Target, a LysR family transcriptional regulator from Xenorhabdus (possibly one domain of it): MVARRLTVQKLIICASPDYLHSNGEPIIIDELSQHRCIVGFRRSQPVSWLFKEKNGEVKRYTPPATYEFADGDAILAATLGGCGFSQLPLWMVGKYLKSGELQEVLSGYSGIEIPISALWPKNRQLLPKIRHVVDTLVDMAENGLLD

Starting design, a 94-residue minibinder: GFEVLAESDGATVYPARSRREVRRILREFGADGQVLILSADYSDPAMNRYGVMVFDDADFSDEELEAIARAFLRAFLEFSRTGNVVYVRVRRRR

The binder's third strand pairs with the target strand running from Pro115 to Leu119, while its second helix lies against the target helix that carries Lys129, Val133, Leu137 and Met140. All structures and outcomes here come from computational prediction, with nothing measured.

## Variant 1: L36V

The binder's Leu36, on the third strand, packs against target Trp120, Ile130, Val133 and Val134. Edited by L36V, the binder is predicted to bind about as strongly as before. Valine keeps only Ile130 and Val134, which suggests that the other contacts are dispensable. The starting design remains the incumbent.

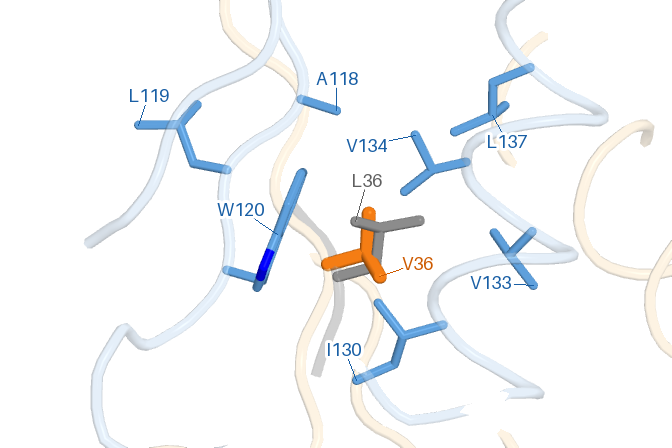
L36V near target Trp120, Ile130, Val133 and Val134, with the old side chain gray, the new one orange and target residues blue. The close-ups each come from a single predicted structure, whose polar contacts are dashed; the text goes by what most predictions agree on, which may be fewer bonds.

## Variant 2: A58F

The binder's loop residue Ala58 hydrogen-bonds through its backbone to target Lys129. Once A58F is introduced, the modelled interaction is essentially unaltered. Phenylalanine finds no steady partner and the bond disappears, apparently at little cost. The incumbent stays.

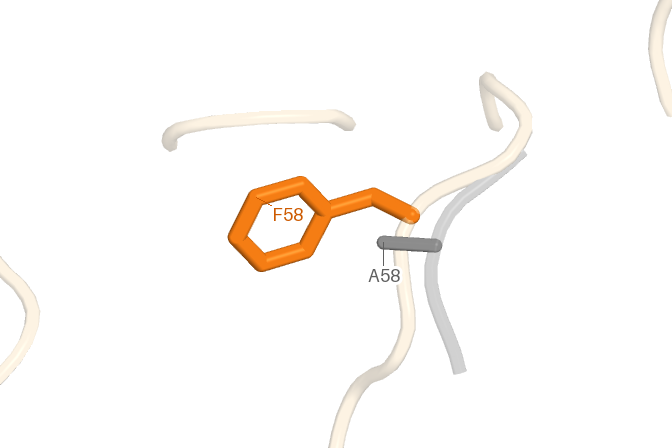
A58F, with no target residue close enough to draw.

## Variant 3: I37V

The binder's strand residue Ile37 packs against target Leu119 and shares a backbone hydrogen bond with it. Variant I37V has a predicted affinity similar to the incumbent's and is not kept. Valine, also β-branched and suited to strands, preserves both interactions.

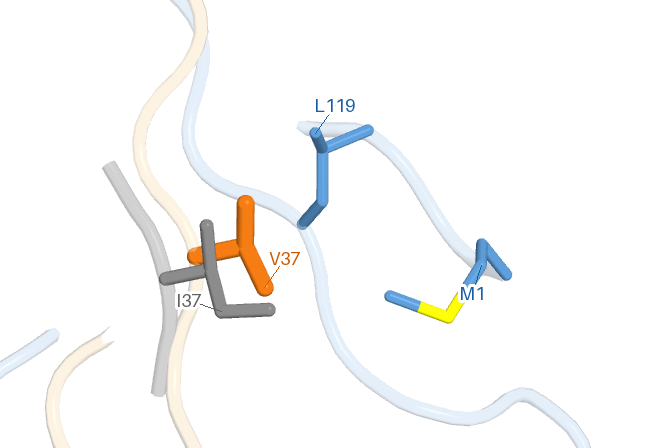
I37V beside target Met1 and Leu119.

## Variant 4: A31L

The backbone of the binder's Ala31, in a loop, hydrogen-bonds to target Arg124. With A31L, the binder is expected to bind just about as strongly. The bond survives and leucine adds no packing, so the side chain probably matters little. The edit is dropped.

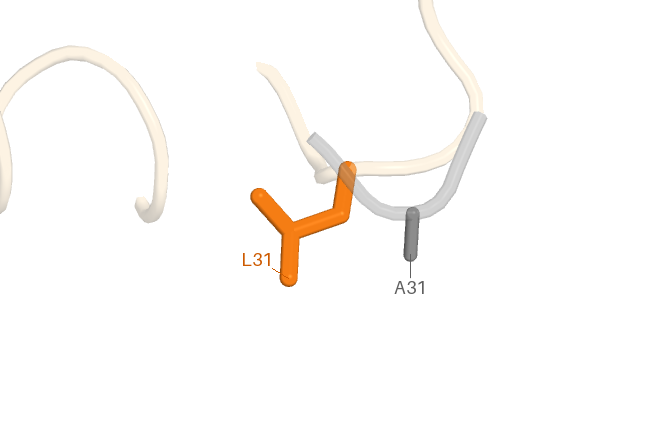
A31L, with the old binder laid onto the new pose and no target residue close enough to draw.

## Variant 5: D32Q

Next along this binder loop, Asp32 only grazes target Arg124. After D32Q, the computed interaction holds about level, and the incumbent stands. Glutamine makes no lasting contact, suggesting that aspartate's charge contributes little despite the nearby arginine.

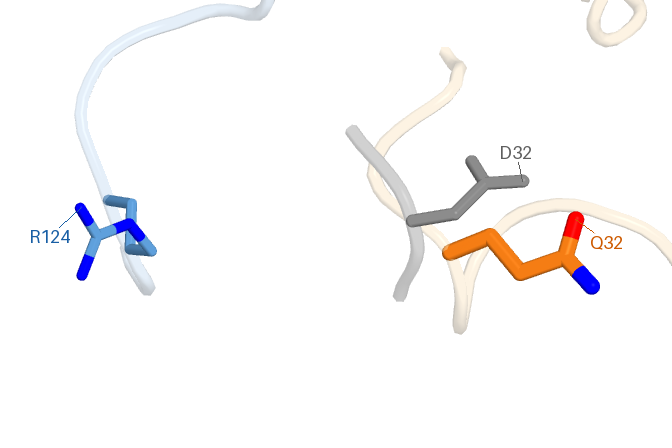
D32Q near target Arg124.

## Variant 6: Y87P

The binder's Tyr87 sits in a loop with no steady target contact. Variant Y87P has a higher predicted affinity and becomes the incumbent. Proline makes no steady contact either, but the binder's Ser80 gains a hydrogen bond to target Gln9, while its Leu36 loses touch with target Val133. Because proline restricts the backbone, it may act indirectly by adjusting the binder's shape.

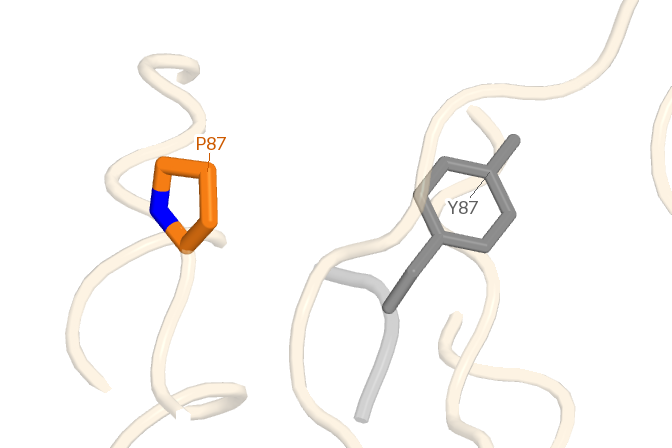
Y87P, with the old binder laid onto the new pose and no target residue close enough to draw.

## Variant 7: D41Y

At the end of the binder's third strand, Asp41 shares a backbone hydrogen bond with target Pro115. Edited by D41Y, the binder is predicted to bind less strongly, so the edit is discarded. The bond persists, and the binder's Val35 even gains packing on target Pro121. These contacts do not explain the decline.

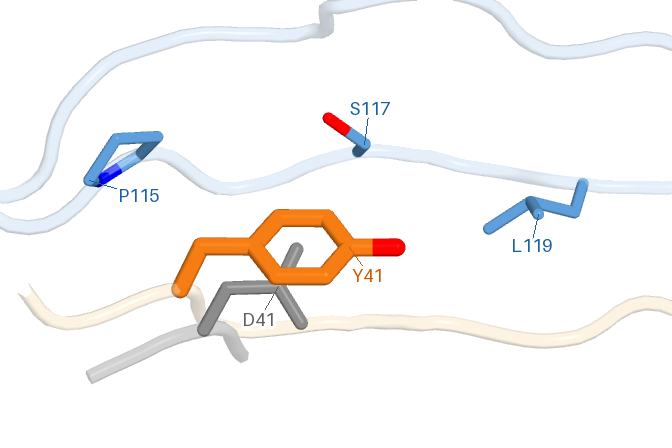
D41Y beside target Pro115, Ser117 and Leu119.

## Variant 8: F29E

Phe29, in the binder's first helix, has no regular partner on the target. Once F29E is introduced, the modelled interaction stays much the same. Glutamate also lacks a partner, which probably explains why so drastic a chemical change goes unnoticed. The incumbent is retained.

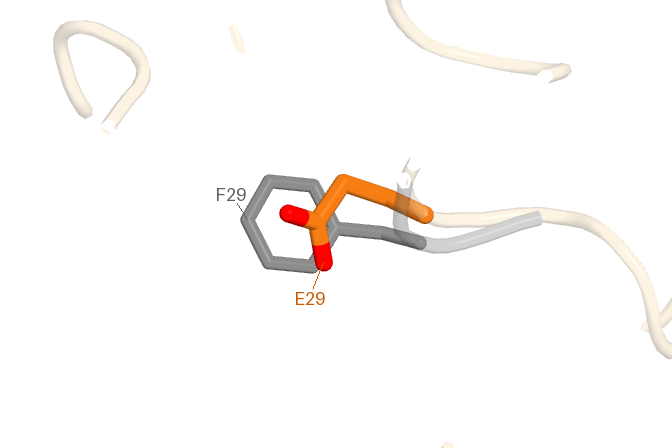
F29E, with no target residue close enough to draw.

## Variant 9: D32N

The binder's Asp32, with its marginal loop contact to target Arg124, is edited again. Predicted affinity for D32N is similar to the incumbent's, and the edit is set aside. Asparagine brushes target Leu127 instead. As with glutamine, the charge appears unnecessary.

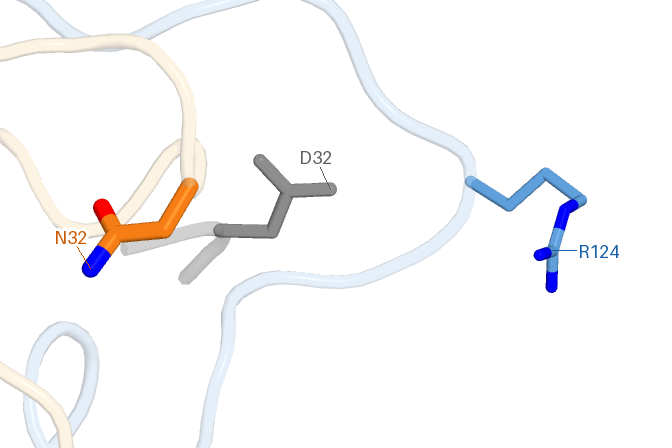
D32N near target Arg124.

## Variant 10: A58L

The binder's Ala58 still makes its backbone bond to target Lys129. With A58L, the binder is expected to bind about as strongly, leaving the incumbent in place. Leucine packs against target Leu127 and Ile130, and the backbones of binder residues Gly30, Ala31 and Gly33 gain bonds to target Arg124. However, binder positions 55, 56, 58 and 60 lose contacts with Lys129, so gains and losses plausibly cancel.

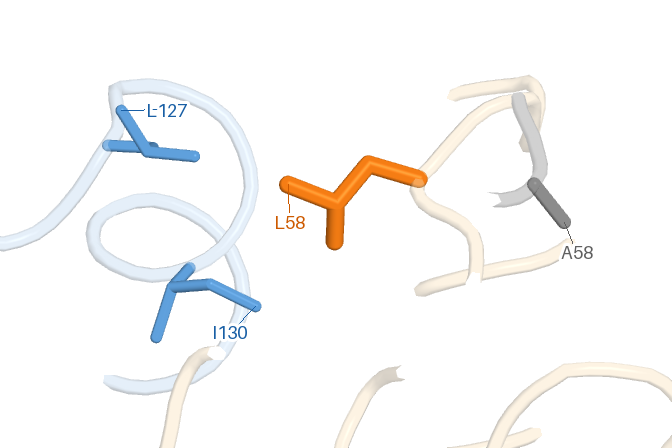
A58L near target Leu127 and Ile130, with the old binder laid onto the new pose.

## Variant 11: E78D

Glu78, in the binder's second helix, hydrogen-bonds to the backbone of target Gly72 but lies near the like-charged target Asp71. After E78D, the computed interaction is roughly unchanged, and the edit is not adopted. The shorter aspartate only skims both residues, perhaps easing repulsion at the price of the bond.

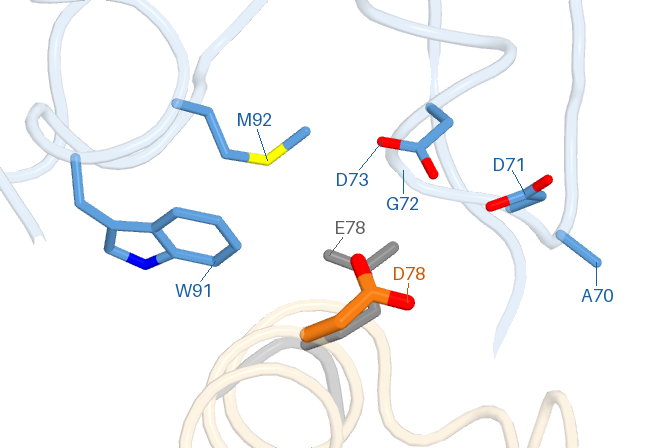
E78D near target Asp71, Gly72 and Asp73.

## Variant 12: R74Y

In the incumbent, Arg74 of the same binder helix makes only glancing contact with target Trp91. Variant R74Y has a similar predicted affinity and is not carried forward. Tyrosine packs against target Trp91 and Met140, and the binder's Ala69 gains contact with target Val133. Why this extra packing brings no benefit is unclear.

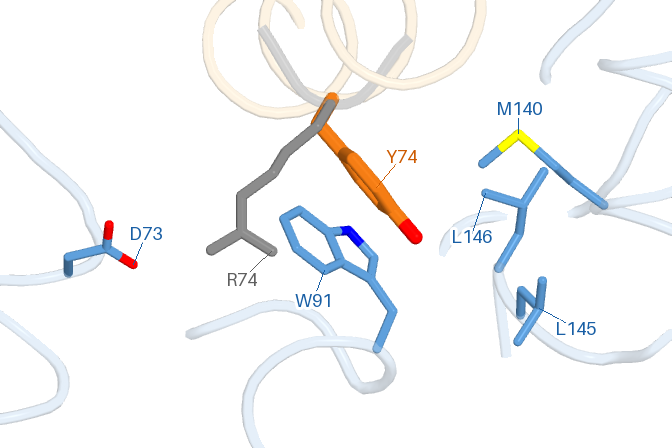
R74Y near target Trp91 and Met140.

## Variant 13: L73R

The binder's Leu73, also on the second helix, nestles against target Leu137, Met140 and Leu146. Edited by L73R, the binder is predicted to bind less strongly, and the incumbent stays. Arginine still reaches Leu137 and Met140 but loses Leu146. The likely problem is a charge placed among nonpolar side chains, with no acidic partner to compensate for lost water.

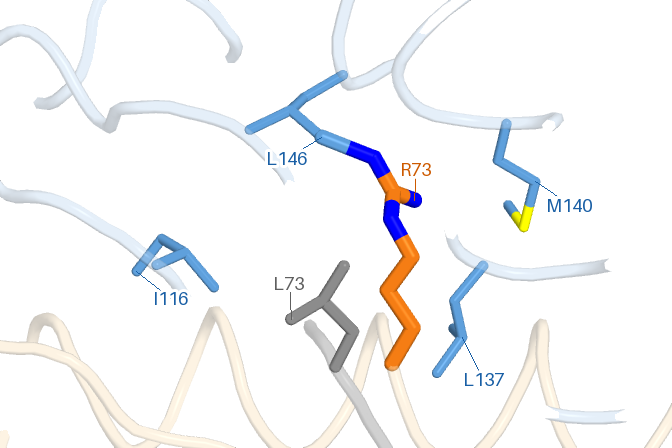
L73R among target Ile116, Leu137, Met140 and Leu146.

## Variant 14: R81F

Farther along that binder helix, Arg81 rests on target Pro89. Once R81F is introduced, the modelled interaction strengthens, and this variant, which retains Y87P, becomes the incumbent. Phenylalanine keeps Pro89 and adds target Leu11, Gln87 and Leu88. A flat, uncharged ring probably fits this largely nonpolar patch better than a flexible, charged chain.

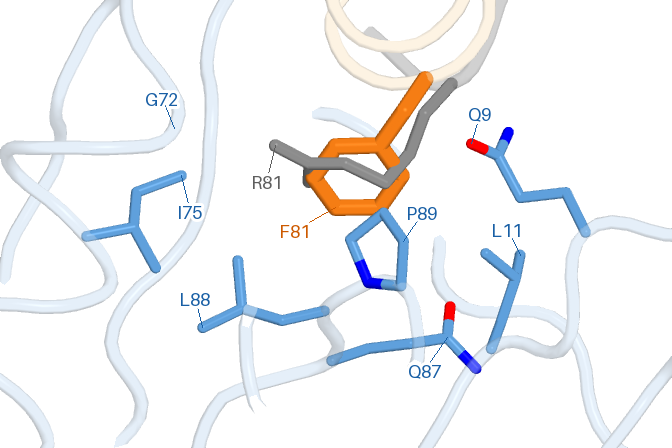
R81F against target Leu11, Gln87, Leu88 and Pro89.

## Variant 15: F60Q

The binder's loop residue Phe60 leans on target Lys129. Predicted affinity for F60Q is close to the incumbent's, and the edit is not kept. Glutamine scarcely reaches Lys129, and the binder's Gln34 loses its hydrogen bond to that lysine. Small packing changes elsewhere go both ways. The ring appears to be inessential.

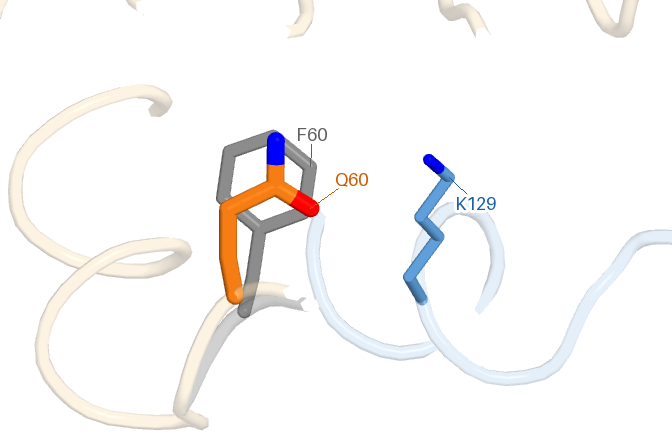
F60Q beside target Lys129.

## What the target wants

The best design is R81F+Y87P, predicted to bind far better than the start, with a confidently modelled interface: GFEVLAESDGATVYPARSRREVRRILREFGADGQVLILSADYSDPAMNRYGVMVFDDADFSDEELEAIARAFLRAFLEFSFTGNVVPVRVRRRR

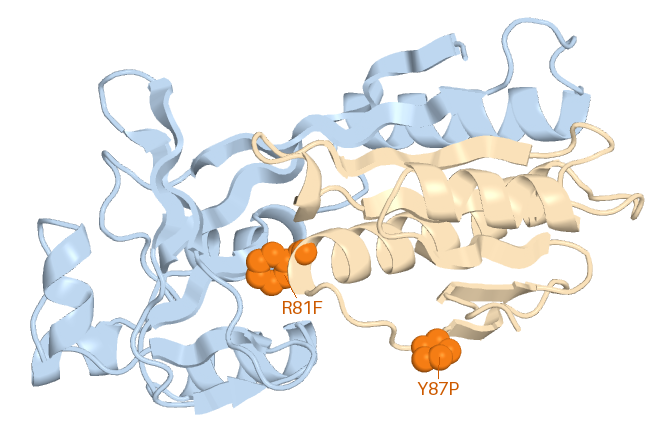
The final complex, with the target pale blue, the binder pale orange and the side chains that differ from the start as orange spheres.

The predictions favor backbone pairing combined with nonpolar packing. Binder positions 37, 39 and 41 pair with target Leu119, Ser117 and Pro115. Leucine or valine serves at 36, and isoleucine or valine at 37, while aspartate is preferred to tyrosine at 41.

On the binder's second helix, the predictions favor leucine at 73, facing target Leu137, Met140 and Leu146, and phenylalanine at 81, facing target Leu11, Leu88 and Pro89. The binder's Phe55, Leu65, Ala69, Phe76 and Leu77 extend this nonpolar surface, though none is tested by an edit. Proline is favored at binder position 87, probably for an indirect reason.

Binder positions 29, 31, 32, 58, 60, 74 and 78 tolerate the edits tried without predicted gain, so added contacts alone are a poor guide. The predictions argue for avoiding tyrosine at 41, and arginine at 73 and 81, where the target offers mainly nonpolar partners.